The surface this antibody covers spans two helical stretches, a short strand and the neighbouring loops of a 23S rRNA (pseudouridine1915-N3)-methyltransferase from a Euryarchaeota archaeon. It mixes hydrophobic side chains with polar and charged ones.

Target sequence: MGRIFIHLHGKPKDKSKASLIQMYKKRLEIESVKIVEHNDSLSNIEYVKKVQDFSKNGQVIFFEEKGSEYNSIDFSNLFKSWKLEQEDTHLVIGPAEGFPPHSFSKISLSKFTFPHELAALILIEQIYRSTQILKGTKYHK

The binder is an Fv, and its starting sequence is: VH: QVQLVQSGAEVKKPGSSVKVSCKASGYNFTGKTISWVRQAPGQGLEWIGGILALINLKNYNAKFQGRVTITVDKSTTTAYMELSSLRSEDTAVYFCARGKSNFLWSLLDVWGQGTTVTVSS VL: DIQMTQSPSSLSASVGDRVTITCKASQSIFYKLAWYQQKPGKAPKFLIYAADNLASGVPDRFSGSGSGTDFTLTISSLQPEDFATYFCQQNYQVPGTFGQGTKLEIK

Structure prediction before any mutation:
Amino acid sequence: MGRIFIHLHGKPKDKSKASLIQMYKKRLEIESVKIVEHNDSLSNIEYVKKVQDFSKNGQVIFFEEKGSEYNSIDFSNLFKSWKLEQEDTHLVIGPAEGFPPHSFSKISLSKFTFPHELAALILIEQIYRSTQILKGTKYHK
Amino acid sequence: QVQLVQSGAEVKKPGSSVKVSCKASGYNFTGKTISWVRQAPGQGLEWIGGILALINLKNYNAKFQGRVTITVDKSTTTAYMELSSLRSEDTAVYFCARGKSNFLWSLLDVWGQGTTVTVSS
Amino acid sequence: DIQMTQSPSSLSASVGDRVTITCKASQSIFYKLAWYQQKPGKAPKFLIYAADNLASGVPDRFSGSGSGTDFTLTISSLQPEDFATYFCQQNYQVPGTFGQGTKLEIK
């Protein structure tokens, strides 16, 4: 029903992270999960504006340290609920310098601070893990 | 059928607290948000805060931060809003409302009947 | 916080009239605007979301338009049951602020 878009500021520069992100991207195509890579020359303010323009009818969730945290089971239930919505869901990883000050909805991947490319990979892996939890495969133990 | 049923009217003195309940039925309680909105007599609507029960995720209007606590009891599918240090300005009808989407602060597609809270000495 | 300002504060109209109510945001909220209808003594009813999408069960005489800062709710042919107060709400950021309301009275 609703699609899930993962927004990134630029393409991954680290070859290993880029390869892993591409692997998960291919696996996620059948799940109506799309990765949108924006121009890395955008400022943090311009990036947020572009994502908000892209998301007209959808919900937007920003991933940053000060957001709320979840275990993988709870996150998978949240993912399931997003797929059942009529409107699209937009999951946003910030640029290297972080987001500008904002009052948007936010989720935290961890209390740890991660470089933005690793944060992107972690989010994408957690989305894939959520698909596997819902299917009941052995990927999640 | 989706329903939100709230507790009855309250009369409180300044400085005290009030706790309003909101019993949800007819849908997957943990998968959608519950928000609290108030309306002072003859006035507009004011969003107080909300919760997504699935992950106990809360968000509050900064105006009420420190005075409001929103909780849920998943076993009874009931949300609660407690407002402390009451003032006469807190006299209002308090509504609970469900988010249309399954994300925080979403469009409020189902509303409770409202709970009148009167704060007077 | 984002302020939402509605115009007019009240209006009177006859059954069959075309009615237009406006809502202005203090900063761009893109399309993140909802409209609600509230009758006296009742809870608000969800009417329009994302500026121009009708909620389920809402008659097609209701329509919404606008983006950015300026939004409009239109009732194309006013019916007796449309006598109510109308509120806009932004859902762009927290807190999701409401306009002050527009009271629609039937002449």
């Amino acid at each position: 029903m609703g699609r899930i878009f993962i927004h990134l500021h630029g393409k991954p520069k680290d070859k290993s992270k880029a390869s892993l992100i591409q692997m998960y991207k291919k696996r996620l195509e059948i799940e109506s999960v799309k990765i949108v890579e924006h121009n890395d020359s955008l400022s943090n303010i311009e990036y947020v504006k572009k994502v908000q323009d892209f998301s007209k009818n959808g919900q937007v969730i920003f991933f940053e340290e000060k957001g709320s945290e979840y275990n993988s089971i709870d996150f998978s239930n949240l993912f399931k609920s997003w797929k059942l919505e009529q409107e699209d869901t937009h999951l946003v990883i910030g640029p290297a310098e972080g987001f500008p000050p904002h009052s948007f909805s936010k989720i935290s991947l961890s209390k740890f601070t991660f470089p933005h490319e690793l944060a992107a990979l972690i989010l994408i892996e957690q989305i894939y893990r959520s698909t596997q939890i819902l299917k009941g495969t052995k990927y999640h133990k | 059928q989706v329903q939100l049923v709230q507790s009855g009217a309250e009369v409180k003195k300044p400085g005290s607290s009030v706790k309003v309940s909101c019993k949800a039925s007819g849908y997957n309680f943990t998968g959608k948000t519950i928000s609290w909105v108030r309306q002072a007599p003859g006035q507009g609507l004011e969003w107080i805060g909300g919760i997504l029960a699935l992950i106990n995720l809360k968000n509050y209007n900064a105006k009420f931060q420190g005075r409001v606590t929103i909780t849920v009891d998943k076993s009874t599918t009931t949300a609660y809003m407690e407002l402390s240090s009451l003032r006469s300005e807190d006299t209002a009808v308090y509504f609970c409302a469900r988010g249309k989407s399954n994300f925080l602060w979403s469009l409020l597609d189902v509303w409770g009947q409202g709970t009148t809270v009167t704060v007077s000495s | 916080d984002i302020q939402m300002t509605q115009s007019p504060s009240s209006l009177s109209a006859s059954v069959g009239d075309r009615v237009t109510i406006t809502c202005k945001a203090s900063q761009s909220i893109f399309y993140k605007l909802a409209w609600y209808q509230q009758k006296p003594g009742k809870a608000p009813k969800f009417l329009i979301y994302a500026a121009d999408n009708l909620a389920s069960g809402v008659p097609d005489r209701f329509s919404g338009s606008g983006s950015g800062t300026d939004f409009t709710l239109t009732i194309s042919s006013l019916q007796p049951e449309d006598f109510a107060t109308y509120f806009c709400q932004q859902n762009y950021q927290v807190p999701g602020t409401f306009g002050q309301g527009t009271k629609l009275e039937i002449k």

Binder residues are marked VH or VL, and unmarked residues belong to the target. Numbering is sequential along each chain and follows no antibody scheme. All structures and binding outcomes here are predictions, with no affinity measurements behind them.

What does VH N102S do to a CDR-H3 asparagine that hydrogen-bonds to S81? It is predicted to impair binding severely, and the starting sequence remains the working design. The variant has no reliable placement on the target. One possibility is that the shorter serine, in this setting, cannot replace the asparagine's bond.

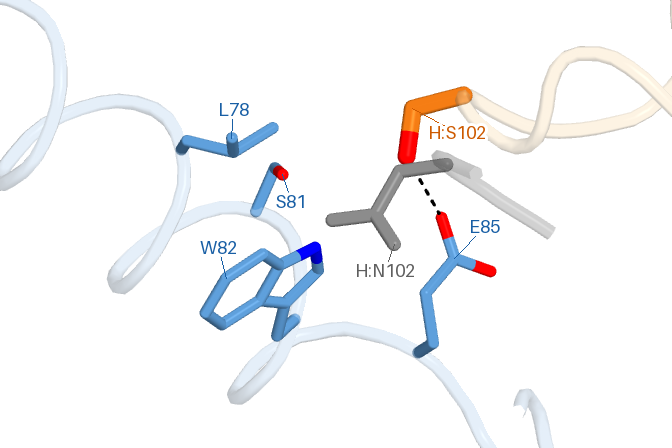
VH N102S, with the old side chain in gray, the new one in orange, and target residues L78, S81, W82 and E85 in blue. Throughout, dashed lines are the polar contacts of just the one model drawn; the text follows the consensus of the predictions, so the two can differ.

What about VH N102S + VL N91Y, which changes both the partner of S81 and a CDR-L3 residue with no lasting target contact? The modelled interaction gets stronger, and this variant becomes the working design. VH S102 hydrogen-bonds to Q59 and W82 and, through its backbone, to E85. VH K100 gains a salt bridge with E87, while the VH K32 bridge to E85, VH L57 packing against S68 and a VL K32 bond to S55 disappear.

Since the serine alone fares badly, VL N91Y makes the difference here. The tyrosine has no persistent target contact either, so it may act indirectly, perhaps by supporting CDR-H3.

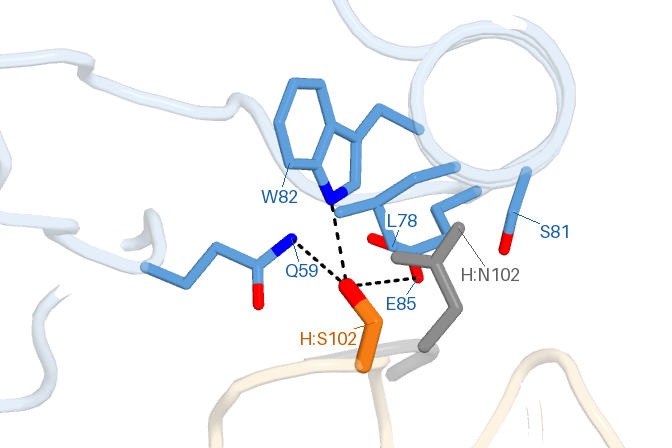
VH N102S among Q59, L78, S81, W82 and E85.

How does VH S102M fare, replacing the serine bonded to Q59, W82 and E85? Predicted binding is greatly diminished, so the serine stays. No trustworthy complex emerges, and methionine is probably too long and nonpolar for this site.

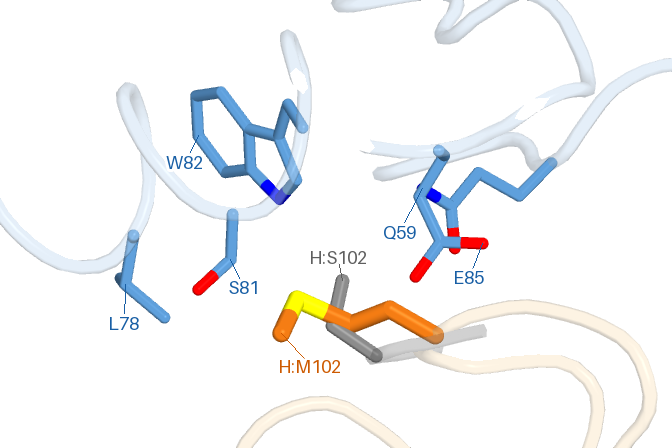
VH S102M beside Q59, L78, S81, W82 and E85.

What follows from VH S101N + VH F103M? The serine bonds to Q59 and touches E85, while the phenylalanine rests against I61, L78, S105 and I107, its backbone bonding to Q59 and S105. The modelled interaction is essentially unchanged, and neither substitution is kept.

VH N101 touches Q59 and bonds to E85, and VH M103 retains the I61 contact and the S105 bond. VH S102 loses its bond to Q59, VL A50 meets N57, and VL K32 changes how it bonds to S55. Gains may offset losses, but the effects of the two substitutions cannot be separated.

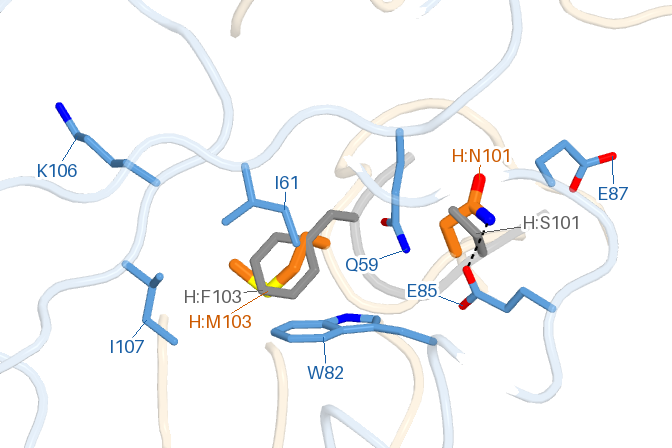
VH S101N + VH F103M with Q59, I61, W82, E85, E87, K106 and I107.

What happens when VH S102V puts valine where serine bonds to Q59, W82 and E85? The modelled interaction gets much weaker, and the variant is set aside. Its binding arrangement is uncertain, but valine lacks a hydroxyl, and its branched side chain may crowd the loop.

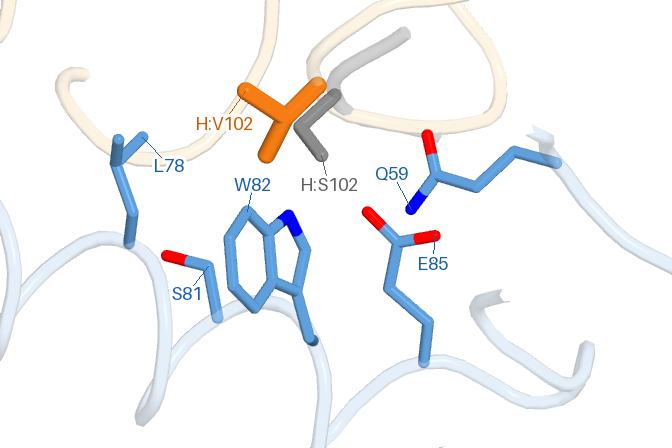
VH S102V near Q59, L78, S81, W82 and E85.

How does VL Y92W affect a CDR-L3 position that lies against Q52 and F104? It is predicted to diminish binding, so the working design stands. Tryptophan touches the same residues, but the backbone hydrogen bond between VL V94 and S103 is lost. The larger ring may nudge the loop out of line.

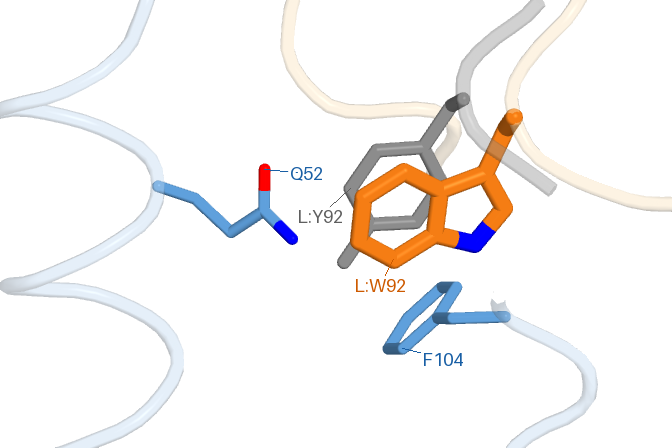
VL Y92W with Q52 and F104.

What comes of VH S101Q + VL V94S? The VH serine bonds to Q59 and touches E85, and the VL valine pairs backbone to backbone with S103. Together the substitutions are predicted to impair binding sharply, and both are dropped. With no dependable structure and neither substitution tried alone, the cause remains open.

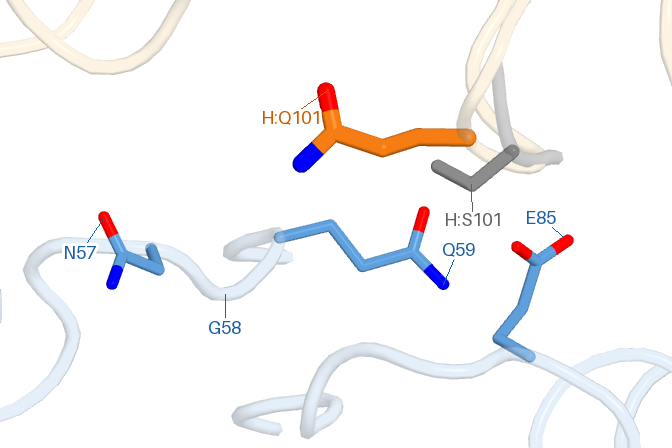
VH S101Q beside N57, G58, Q59 and E85.

What is the effect of VL K32Y, at a CDR-L1 lysine that bonds to the backbone of S55, K56 and G58? A far weaker modelled interaction results, and the lysine is retained. The antibody finds no convincing position. Lysine's flexible chain and charged tip suit a cluster of backbone carbonyls, which a rigid aromatic ring probably cannot engage in the same way.

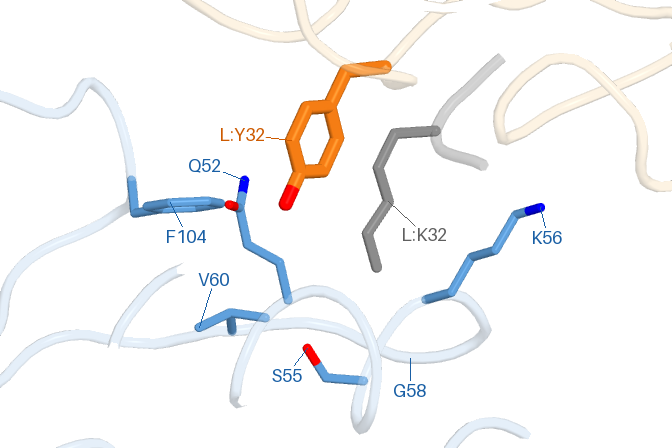
VL K32Y among Q52, S55, K56, G58, V60 and F104.

What if VL Y92K replaces the ring lying against Q52 and F104 with lysine? This is predicted to diminish binding greatly and is not carried forward. The new contacts cannot be read reliably, though a charged group is plausibly a poor neighbour for the hydrophobic F104.

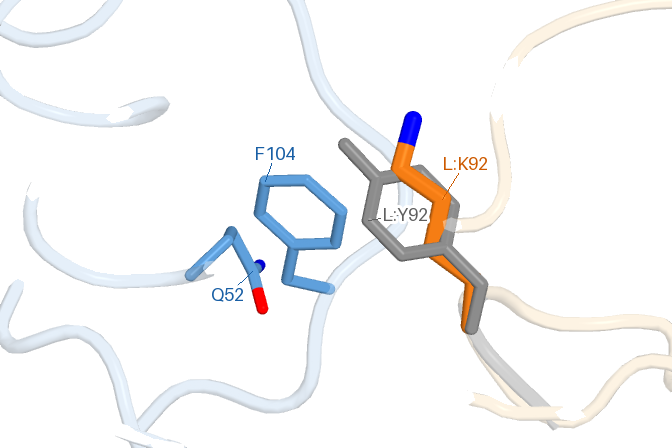
VL Y92K with Q52 and F104, overlaid on the working design's pose.

How does VH L57I play out in CDR-H2, where leucine only grazes S68 and K106? Predicted binding holds about level, and leucine stays. Isoleucine settles against S68, but this apparently peripheral contact seems to add little.

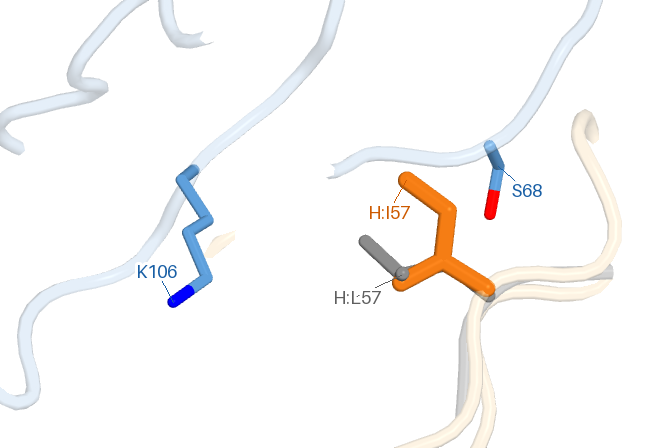
VH L57I near S68 and K106.

What does VH W105P do at a CDR-H3 tryptophan that hydrogen-bonds to target S105? The modelled interaction weakens drastically, so tryptophan is kept. There is no credible complex to inspect. Proline removes a large ring and restricts the backbone, so altered loop shape may matter more than the missing bond.

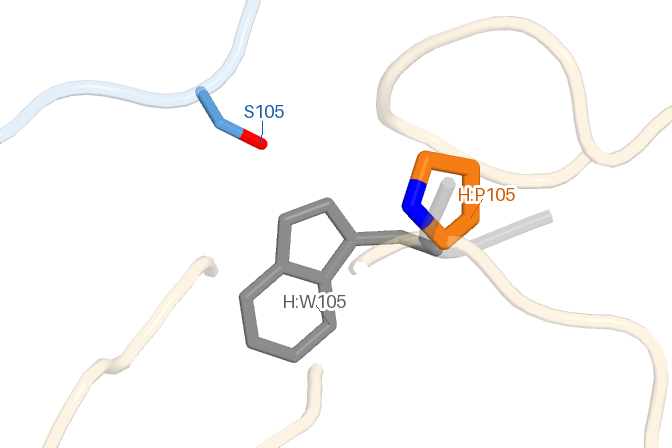
VH W105P beside target S105.

And VL Y92L, which puts leucine where tyrosine meets Q52 and F104? It is predicted to boost binding and enters the working design. Leucine keeps the F104 contact, VH K100 gains a bond to Q86, and VL A50 leans on K56. VH W105 loses its bond to S105, and contacts of VL F30 with D53 and VL Q93 with F104 lapse. Considering the tryptophan and lysine variants too, a compact hydrophobic side chain seems to fit best beside F104.

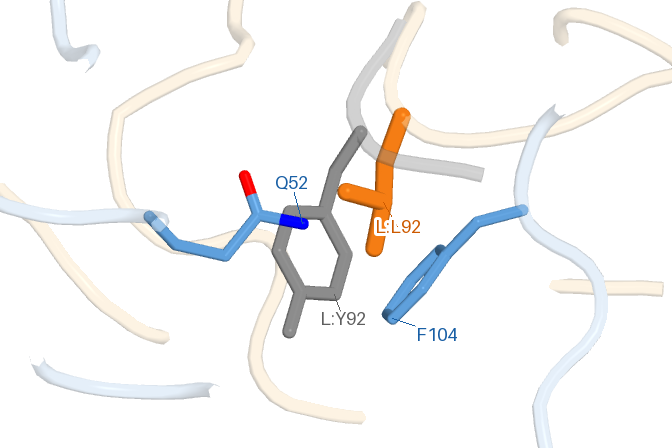
VL Y92L next to Q52 and F104.

How does VH S102V fare in this new background, where serine bonds to Q59, W82 and E85? Again it is predicted to impair binding severely, and serine remains. No clear binding mode is found. The repeat supports the inference that this position needs a small polar side chain.

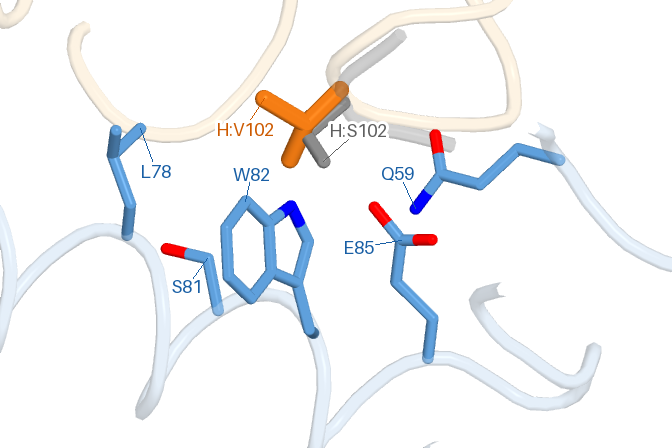
VH S102V with Q59, L78, S81, W82 and E85.

What happens with VH L104D, which puts a negative charge where a CDR-H3 leucine rests against Q59? The modelled interaction gets stronger, making this the working design. Aspartate only brushes Q59, but VH I55 now reaches I107, VH S101 bonds to E85, and VL A50 forms a backbone bond with K56. Bonds from VH G31 to S81, VH K100 to Q86 and the VH S102 side chain to E85 are lost. The aspartate's own contacts do not explain the gain, which may come from a shift in how the loops sit.

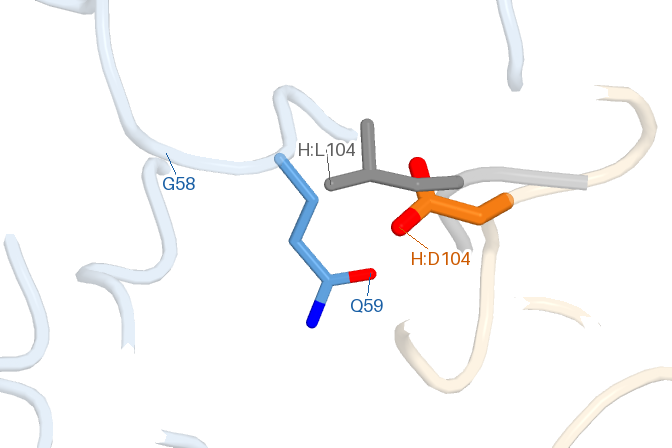
VH L104D beside G58 and Q59.

What does VH K32N change, at a CDR-H1 lysine in faint contact with E85? It is predicted to diminish binding, and the lysine stays. Asparagine makes no sustained target contact, VH I55 leaves I107, and VH F103 loses its backbone bond to S105. The lysine may help position nearby loops or offer a favourable charge near E85.

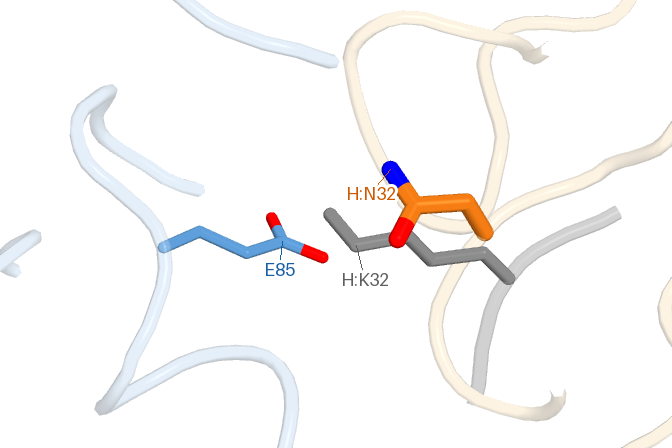
VH K32N near E85.

The best design overall carries VH N102S + VH L104D + VL N91Y + VL Y92L. Its interface is modelled with confidence, and it is predicted to bind far better than the starting sequence.

Final sequence: VH: QVQLVQSGAEVKKPGSSVKVSCKASGYNFTGKTISWVRQAPGQGLEWIGGILALINLKNYNAKFQGRVTITVDKSTTTAYMELSSLRSEDTAVYFCARGKSSFDWSLLDVWGQGTTVTVSS VL: DIQMTQSPSSLSASVGDRVTITCKASQSIFYKLAWYQQKPGKAPKFLIYAADNLASGVPDRFSGSGSGTDFTLTISSLQPEDFATYFCQQYLQVPGTFGQGTKLEIK

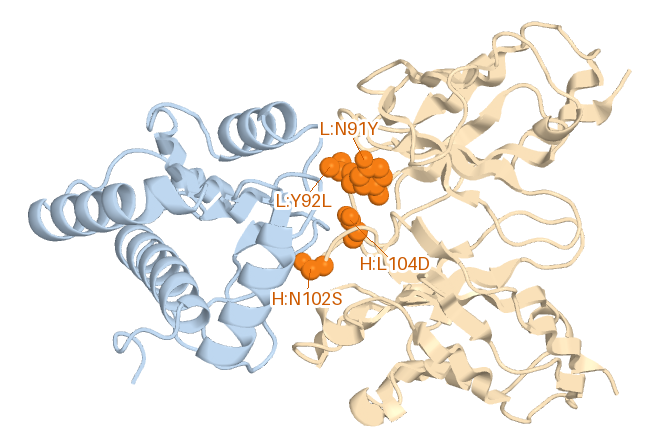
The whole final complex, with the target in pale blue, the binder in pale orange and side chains that differ from the start as orange spheres.

Against this target, the predictions favour a CDR-H3 that combines hydrogen bonding with hydrophobic packing. Serines at VH 101 and VH 102 engage Q59, W82 and E85, although serine at VH 102 is favoured only alongside VL Y91. VH F103 covers I61, L78 and I107 while its backbone bonds to Q59 and S105, and aspartate is preferred to leucine at VH 104. VH L54 and VH I55 extend the packing across Y70, N77, L78 and I107.

On VL, the predictions favour lysine at position 32 for the backbone of S55 and G58, and leucine at position 92, which touches both Q52 and F104 in the final complex. The VL V94 backbone pairs with S103, while polar residues in and beside CDR-L2 meet K56, N57 and E87.

The predictions argue against methionine or valine at VH 102, proline at VH 105, tryptophan or lysine at VL 92, tyrosine at VL 32, asparagine at VH 32, and the pair VH S101Q + VL V94S. They also favour attention to residues with little direct contact, which can still change how the whole interface fits.